The starting design was an antibody Fv set against a mostly helical surface of a CtsR family transcriptional regulator from an Oscillospiraceae bacterium.

Target, possibly a single domain: MLNDCGGTLEIKRNDLAKKLGCVPSQINYVVASRFTPERGYLIESRRGGGGYIRIVRREIDADGIVEAAFAAVGDSLTETAMRSTLDTLYAADLITSREKKYIRSCLSASALSALPREMQDAARAAAFRGFLLALMK

Starting design: VH: QVQLQQSGPELVKPGVSVKISCKASGYTSNNDAMYWVKQRPGQGLEWIGWIDLGTGETKYNEKFKGKATLTADTSSSTASMQLSSLTSEDSAVYFCARMGHLQLEYWGQGTSVTVSS VL: DIVLTQSPASLAVSLGQRATISCRASESVIMLGIILLNWYQQKPGQPPKLLIYRGSNLKSGIPARFSGSGSRTDFTLTINPVEADDVATYYCQQNIAMVVTFGSGTKLEIK

Computed backbone of the complex, before any changes:
Amino acid sequence: MLNDCGGTLEIKRNDLAKKLGCVPSQINYVVASRFTPERGYLIESRRGGGGYIRIVRREIDADGIVEAAFAAVGDSLTETAMRSTLDTLYAADLITSREKKYIRSCLSASALSALPREMQDAARAAAFRGFLLALMK
Amino acid sequence: QVQLQQSGPELVKPGVSVKISCKASGYTSNNDAMYWVKQRPGQGLEWIGWIDLGTGETKYNEKFKGKATLTADTSSSTASMQLSSLTSEDSAVYFCARMGHLQLEYWGQGTSVTVSS
Amino acid sequence: DIVLTQSPASLAVSLGQRATISCRASESVIMLGIILLNWYQQKPGQPPKLLIYRGSNLKSGIPARFSGSGSRTDFTLTINPVEADDVATYYCQQNIAMVVTFGSGTKLEIK
Repeated sequence: MLNDCGGTLEIKRNDLAKKLGCVPSQINYVVASRFTPERGYLIESRRGGGGYIRIVRREIDADGIVEAAFAAVGDSLTETAMRSTLDTLYAADLITSREKKYIRSCLSASALSALPREMQDAARAAAFRGFLLALMK
Repeated sequence: QVQLQQSGPELVKPGVSVKISCKASGYTSNNDAMYWVKQRPGQGLEWIGWIDLGTGETKYNEKFKGKATLTADTSSSTASMQLSSLTSEDSAVYFCARMGHLQLEYWGQGTSVTVSS
Repeated sequence: DIVLTQSPASLAVSLGQRATISCRASESVIMLGIILLNWYQQKPGQPPKLLIYRGSNLKSGIPARFSGSGSRTDFTLTINPVEADDVATYYCQQNIAMVVTFGSGTKLEIK
């Protein structure tokens, strides 16, 4: 729902209560328990007789980005594609600079030079998927 | 609250070097990259480069290689930029900036550098 | 490097009307399903101020009359209705692979 609305949902309290399966008097508790700041949400209430709640997704969807990276890796990963993916994870604040540096170094072409050249991209993909799985946990 | 405090304005002669700094505070993040941006009077924004405050890794816009040198002091969360062999083309306001999540969200107040004879 | 072409270079709009600013990228600014295209407002003597991030997300504290749209290479910033406080220069910006480029800017004035 929020992804379809550009990360912001404004809805009347009664309509949201229907969608969440609760009575209107419970809506503040239900919304606060499901859309927490720890999950990257901001909840705003409008004053007056309007009775609207505004839910804003303020944080990046960390699990969604890592899952997209996992799906994008496939069976073969070039060093360039790996570096771009690491840069994106780093810019999204999902990995540290140390993690970026270590993974980039361990899976570089020079690090994999003991393998036949035709096998390096496949080995890089397999190892990088292991890293991404560790991030998902 | 994230804050980026830049050093004060500089009035310098052509041919010398200048060093300007940017100190980050209130920043708790895995991302330690500090970006630098140039803006000449009445002109647009140009990215100079970034430096990772934790590792010292740098990336430069090719246009600024040889002109700008980025350094960092991890213990004080301070990035510095040295501009060498100054000319009138280097007269500008220089901003530091940091990422939020995938966007440059936090900006310093800017440091004015004026190169005059 | 990805080149961002903004149009128009300047724009005069009457109060209460709509302003539309275009940004075209020389190649896709999508990475891992994420639009890495942002919009900034800058007033004289001030640093750039983030308005819209990742294509269409409104930064907290920015009025709802600002909106962003577009995908891949073609992006639009819309200000509707335009108010006097909106007199400024607007920039699009991309950061694929942590390489940053800015559009050339669009100066908005009140007619």

Binder residues are marked HC (heavy chain) or LC (light chain), unmarked residues are the target's, and numbering is sequential along each chain. CDR-H1 hydrogen-bonded to Tyr90 and Asp93, CDR-H2 reached Lys100 and Arg104, and CDR-H3 lay over Ala91 and Ala92. CDR-L1 covered a largely nonpolar patch including Ile65, Ala68, Ala69 and Thr88. All structures and outcomes here were computed from models of the interface, not measured.

## Trial 1

HC Glu57→Gln neutralized a residue that formed salt bridges with Lys100 and Arg104. The change was predicted to destabilize the complex greatly, and no reliable pose emerged. Since glutamine is about the size of glutamate, the lost charge was the likely cause.

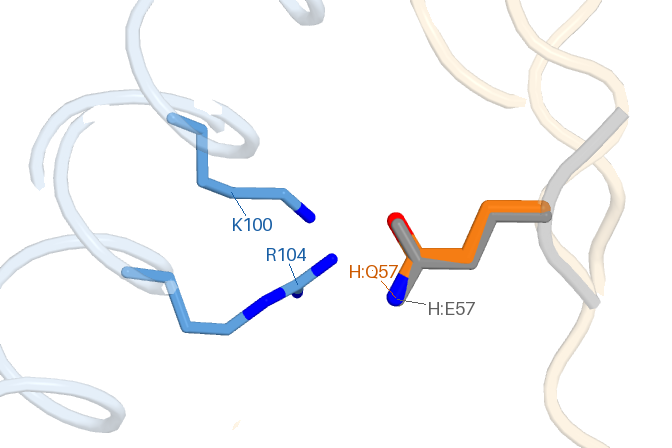
HC Glu57→Gln, with the old side chain gray, the new one orange, and target Lys100 and Arg104 blue. Only one of the repeated predictions is pictured each time, with dashes for its possible hydrogen bonds; the text counts only contacts that most of the models share.

## Trial 2

HC Asn30→Pro replaced a residue that hydrogen-bonded to Asp93 and touched Ile95 and Thr96. Predicted to stabilize the complex, this variant became the incumbent. Proline rested against Asp93 and Thr96, and hydrogen bonds from HC positions 30 and 31 to Asp93 disappeared. New ones joined HC Asp52 to Ser97 and the HC His101 backbone to Ala91. A stiffer loop may have improved the overall seating.

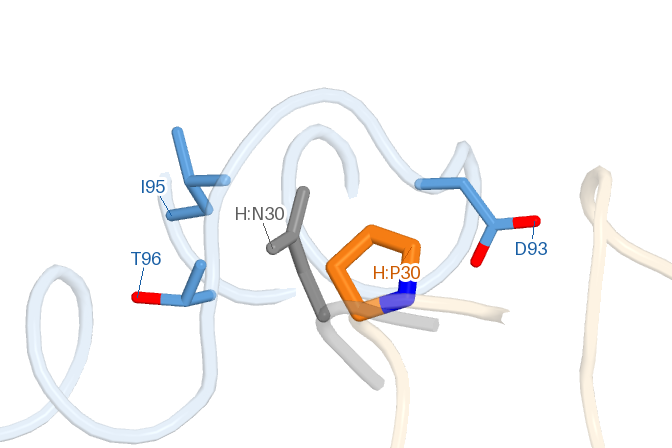
HC Asn30→Pro beside target Asp93, Ile95 and Thr96.

## Trial 3

HC Ala33→Tyr + HC Asp52→Phe + HC Leu102→Val altered two partners of Tyr90 and, in the last case, a partner of Ala91 and Ala92. Strong destabilization was predicted, and the binder could not be placed confidently. Two added aromatic rings may have crowded Tyr90, although no change was isolated.

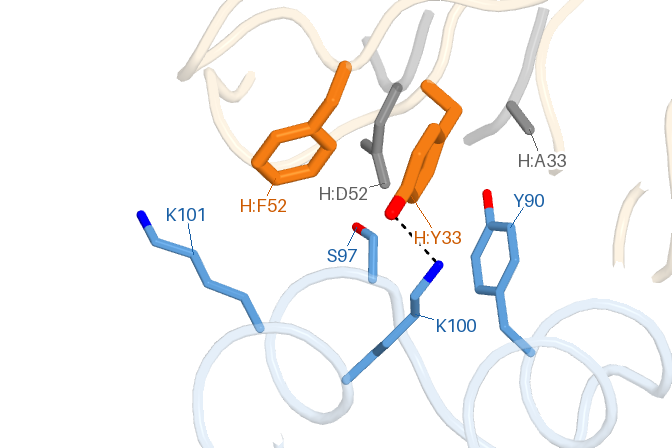
HC Ala33→Tyr + HC Asp52→Phe near target Tyr90, Ser97, Lys100 and Lys101.

## Trial 4

HC Gly54→Asp + HC Gln103→Arg + LC Ala97→Asn involved two residues without steady contacts and an alanine that grazed Asp87. The set was predicted to stabilize the complex and was carried forward. HC Asp54 formed a salt bridge with Arg98 and a hydrogen bond with Ser97, LC Asn97 hydrogen-bonded to Ser84, and HC Arg103 stayed unengaged. These polar pairings probably outweighed a lost bond between HC Ser29 and Asp93.

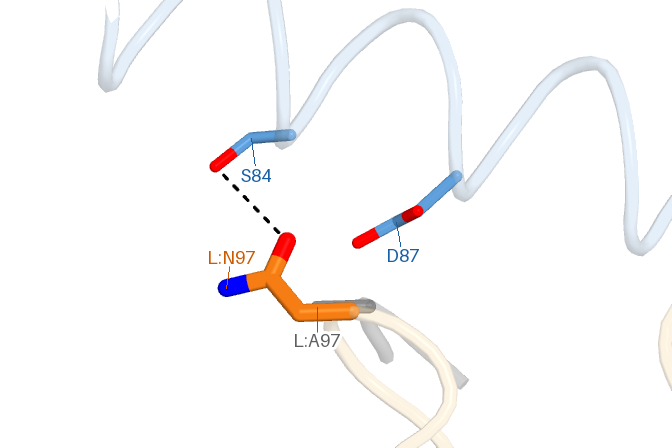
LC Ala97→Asn with target Ser84 and Asp87.

## Trial 5

HC His101→Glu replaced a residue hydrogen-bonded to Asp93 and the Ala91 backbone. The prediction was a much less stable complex. The binder adopted another pose, with the glutamate against Tyr90. Repulsion from Asp93 may have contributed in this sequence context.

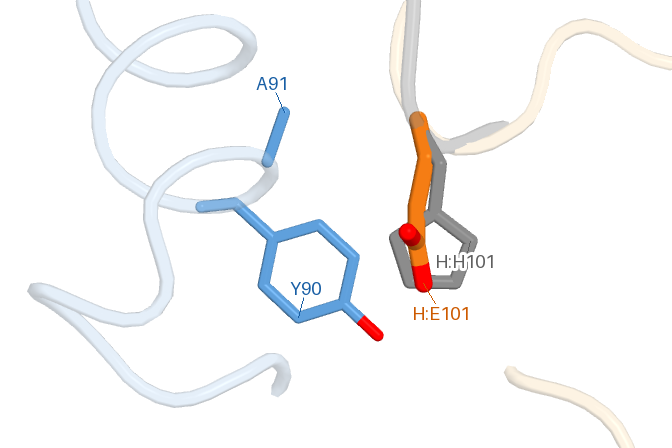
HC His101→Glu with target Tyr90 and Ala91.

## Trial 6

LC Ile34→Leu moved the branch point of a side chain lying against Ile60 and Ile65. It was predicted to destabilize the complex severely. In a different pose, leucine met Thr88, Ala91 and Ala92. The contacts did not explain why so modest a change moved the binder.

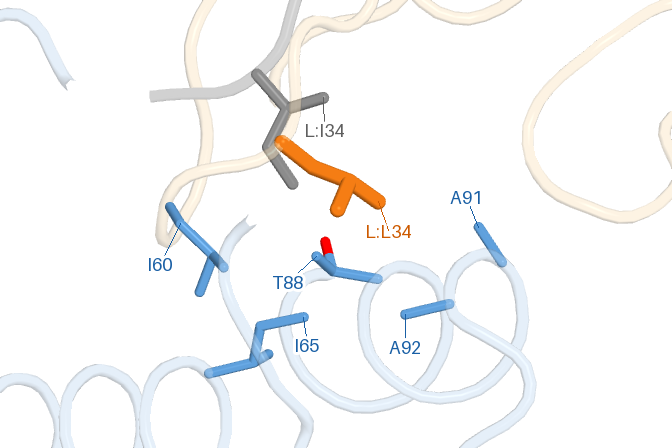
LC Ile34→Leu with target Ile60, Ile65, Thr88, Ala91 and Ala92.

## Trial 7

This trial combined HC Ser29→Lys + HC Asp52→Glu + HC Glu57→Phe + LC Leu32→His. In order, the old residues grazed Asp93, hydrogen-bonded to Tyr90 and Ser97, paired with Lys100 and Arg104, and touched Ala69 and Thr88. Together the changes were predicted to destabilize the complex. The pose shifted, with HC Lys29 salt-bridged to Glu59, HC Glu52 salt-bridged to Lys100, and LC His32 hydrogen-bonded to Thr85. These gains apparently failed to offset losses that included both HC Glu57 salt bridges.

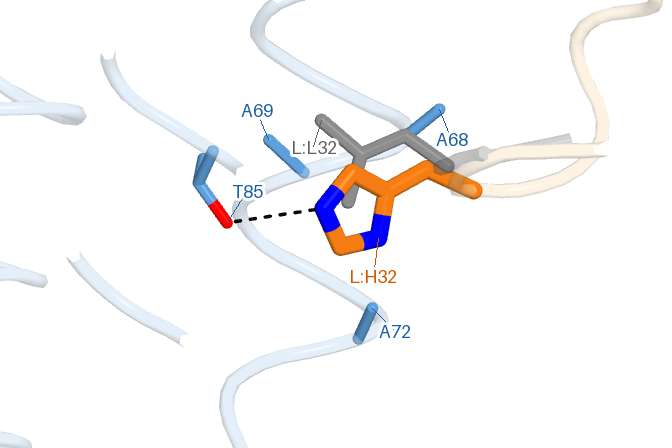
LC Leu32→His among target Ala68, Ala69, Ala72 and Thr85.

## Trial 8

HC Thr55→Leu + HC Leu102→Phe + LC Asn97→Arg + LC Met98→Asn altered HC contacts with Ser97, Ala91 and Ala92, and LC contacts with Ser84, Asp87 and Tyr90. Predicted stability fell sharply. The binder sat differently, and of the four new residues only phenylalanine held steady contacts, with Asp87, Tyr90 and Ala91. Added bulk may have disfavored the earlier fit.

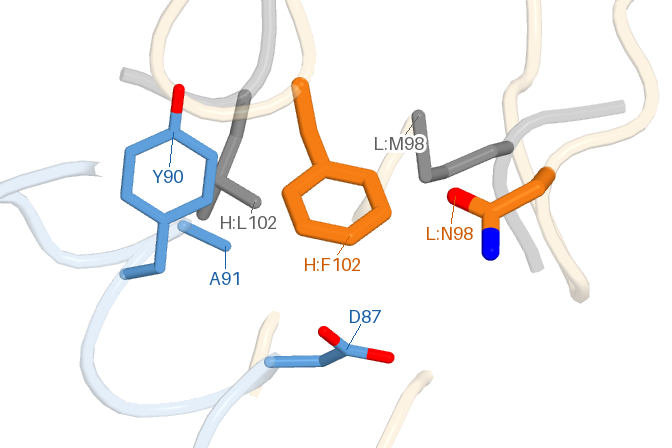
HC Leu102→Phe + LC Met98→Asn near target Asp87, Tyr90 and Ala91.

## Trial 9

HC Asp52→Phe + HC Glu57→Thr + HC Leu102→Lys replaced the acids engaging Tyr90, Ser97, Lys100 and Arg104, and the leucine covering Ala91 and Ala92. The combination was predicted to be highly destabilizing and gave no dependable pose. Removing acids from a basic patch and putting a charge against alanines could both have been costly.

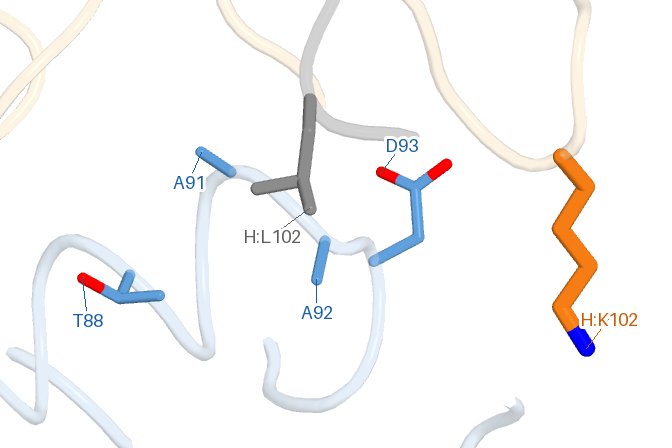
HC Leu102→Lys with target Thr88, Ala91, Ala92 and Asp93.

## Trial 10

The changes were HC Asp32→Gln + HC Gly100→Leu + HC His101→Glu + LC Ile34→Leu. The aspartate had bonded to Tyr90 through its backbone, the glycine had grazed Ala91 and Asp93, the histidine had hydrogen-bonded to both, and the isoleucine had touched Ile60 and Ile65. This set was predicted to stabilize the complex and became the incumbent.

HC Glu101 formed a salt bridge with Arg58 and a hydrogen bond to the Ile60 backbone, perhaps offsetting the nearby like charges of Glu59 and Asp93. HC Gln32 and LC Leu34 kept their predecessors' contacts, while HC Leu100 only brushed Asp93. Hydrogen bonds formed from HC Ser29 to Asp93 and from LC Tyr53 to Glu59, and the one from HC Asp54 to Ser97 was lost. Two of these changes had fared very poorly alone (trials 5 and 6), so their effects evidently depended on the accompanying changes, possibly through loop shape.

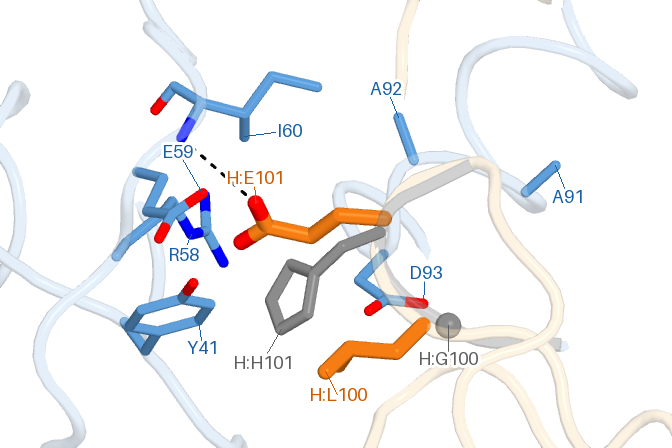
HC His101→Glu + HC Gly100→Leu near target Arg58, Glu59, Ile60 and Asp93.

## Trial 11

HC Leu102→Ile reshaped the residue covering Ala91 and Ala92. Predicted stability was essentially unchanged, and the incumbent was retained. Isoleucine preserved both contacts and the backbone hydrogen bond to Ala91, suggesting that either isomer suited this surface.

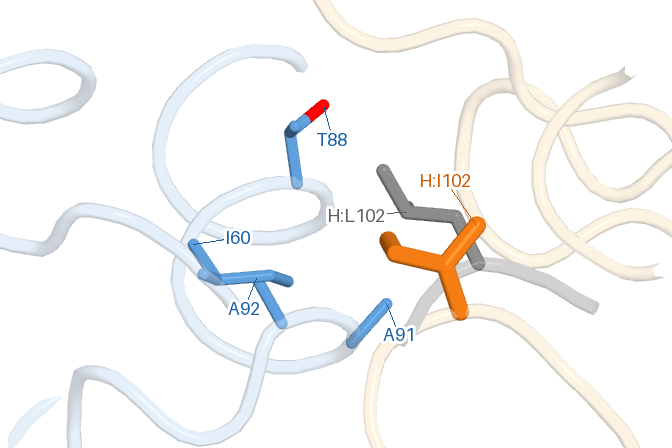
HC Leu102→Ile with target Ile60, Thr88, Ala91 and Ala92.

## Trial 12

HC Ser29→Asp + HC Pro30→Val + HC Thr55→Gly + LC Leu32→Pro affected HC contacts with Asp93, Thr96, Ser97 and Arg98, and LC contacts with Ile65, Ala68, Ala69 and Thr88. A large destabilization was predicted, leaving the pose uncertain. Plausible causes included an acid facing Asp93 and reduced coverage of the nonpolar patch.

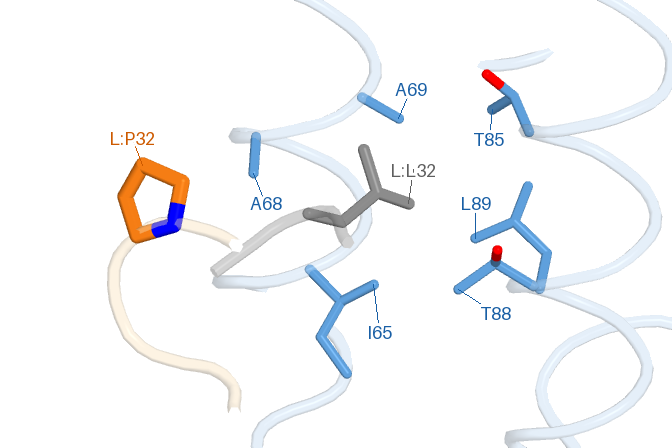
LC Leu32→Pro near target Ile65, Ala68, Ala69 and Thr88.

## Trial 13

HC Ala33→Asp added a charge to a residue that lay against Tyr90 and bonded to it through the backbone. The complex was predicted to become far less stable. In a new pose, the aspartate paired with Arg83 and Arg104 but sat near the like charge of Asp87. The original site probably suited a small, uncharged side chain.

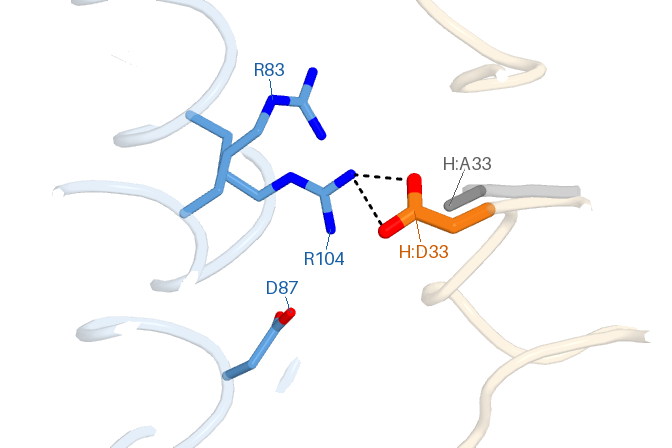
HC Ala33→Asp with target Arg83, Asp87 and Arg104.

## Trial 14

HC Asp52→Asn + HC Arg103→Ser + LC Leu32→Arg replaced, respectively, a partner of Tyr90 and Ser97, a marginal neighbor of Glu59, and the leucine on the nonpolar patch. The changes were predicted to destabilize the complex greatly, and no trustworthy pose resulted. Arginine likely suited that patch poorly, though the lost HC Asp52 charge could also have mattered.

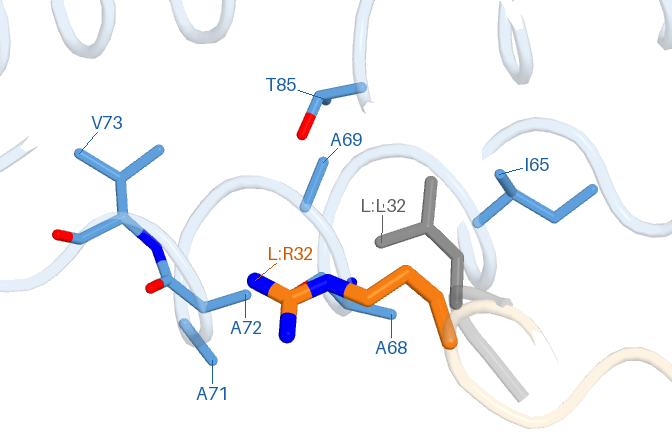
LC Leu32→Arg near target Ile65, Ala68, Ala69 and Ala72.

## Trial 15

HC Asn31→Ser + HC Glu57→Gln + HC Leu100→Val + HC Glu101→Asp altered, in order, hydrogen bonds to Tyr90, salt bridges to Lys100 and Arg104, a glancing contact with Asp93, and the Arg58 salt bridge. Destabilization was predicted. Serine still touched Tyr90, glutamine hydrogen-bonded to Lys100, valine remained peripheral, and aspartate made only backbone bonds. Losing the salt bridges was a likely cost, with aspartate perhaps too short to reach Arg58.

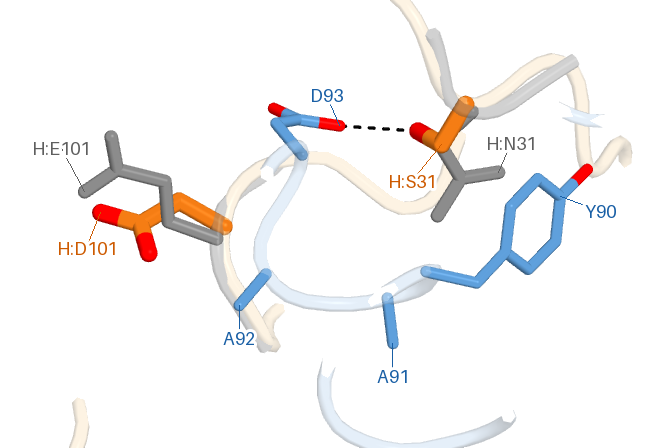
HC Glu101→Asp + HC Asn31→Ser with target Tyr90, Ala91, Ala92 and Asp93.

## Trial 16

HC Asp54→Gln + HC Glu101→Ile + LC Met31→Leu exchanged the acids paired with Arg98 and Arg58 and a methionine touching Thr88. Relative to the incumbent, the set was predicted to destabilize the complex. Glutamine rested on Arg98, isoleucine met Glu59, Ile60, Ala92 and Asp93, and leucine stayed on Thr88. Packing apparently did not compensate for the missing charge pairs.

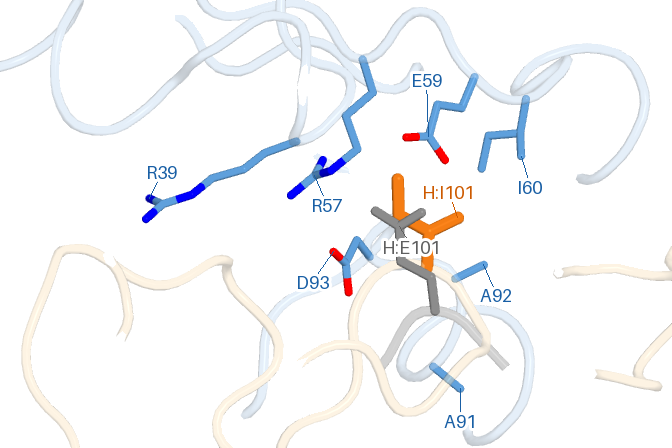
HC Glu101→Ile near target Glu59, Ile60, Ala92 and Asp93.

## Trial 17

HC Asp54→Tyr + HC Leu100→Lys + LC Asn97→Lys + LC Met98→Asp replaced residues that, respectively, paired with Arg98, brushed Asp93, hydrogen-bonded to Ser84, and lay against Asp87 and Tyr90. The predicted destabilization was large. The Arg98 salt bridge and Ser84 hydrogen bond disappeared, and LC Asp98 paired with target Lys100 while pressing against Asp87. Repulsion between those acids may have compounded the losses.

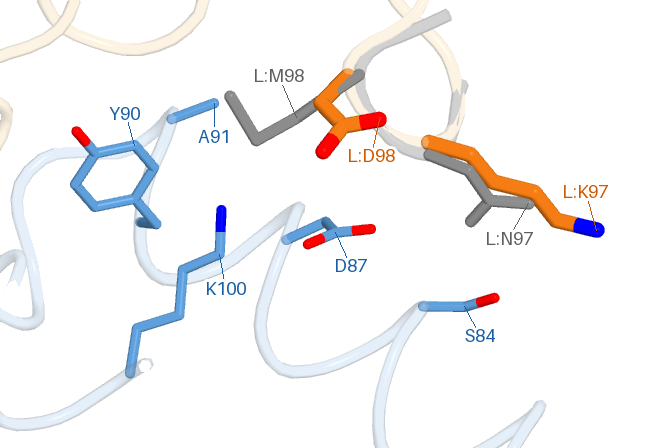
LC Met98→Asp + LC Asn97→Lys near target Ser84, Asp87, Tyr90 and Lys100.

## The resulting design

The best design arose in trial 10: VH: QVQLQQSGPELVKPGVSVKISCKASGYTSPNQAMYWVKQRPGQGLEWIGWIDLDTGETKYNEKFKGKATLTADTSSSTASMQLSSLTSEDSAVYFCARMLELRLEYWGQGTSVTVSS VL: DIVLTQSPASLAVSLGQRATISCRASESVIMLGLILLNWYQQKPGQPPKLLIYRGSNLKSGIPARFSGSGSRTDFTLTINPVEADDVATYYCQQNINMVVTFGSGTKLEIK

It carried HC Asn30→Pro + HC Asp32→Gln + HC Gly54→Asp + HC Gly100→Leu + HC His101→Glu + HC Gln103→Arg + LC Ile34→Leu + LC Ala97→Asn. Its interface was modelled confidently, and its complex was predicted to be far more stable than the starting one.

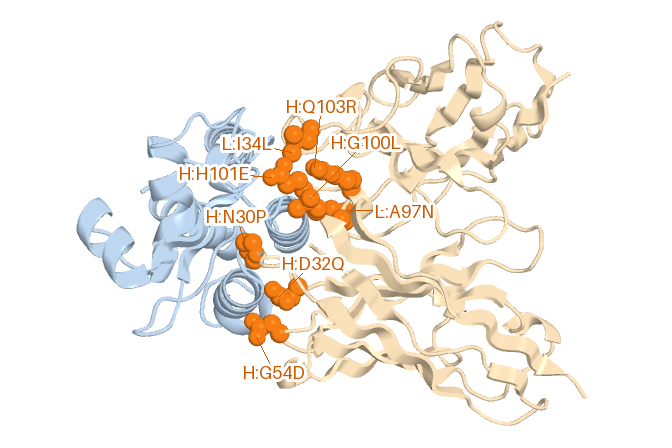
The final complex, with the target pale blue, the binder pale orange, and side chains differing from the start as orange spheres.

The predictions favored acids facing the target's basic residues: HC Glu57 at Lys100 and Arg104, HC Asp54 at Arg98, and, given its accompanying changes, HC Glu101 at Arg58. Around Tyr90 and Asp93, they favored rigid HC Pro30, small HC Ala33, and hydrogen bonding by HC Asn31 and HC Asp52, with LC Asn97 playing a similar role at Ser84. Aliphatic side chains suited the remaining surface: leucine or isoleucine at HC position 102 over Ala91 and Ala92, LC Leu32 and LC Leu34 around Ile65, and LC Met98 against Tyr90.

Single changes argued against neutralizing HC Glu57 or placing an acid at HC position 33. Combined changes argued, less directly, against aromatic bulk at HC positions 33, 52 and 102, charges on the nonpolar patches, and an acid beside Asp87.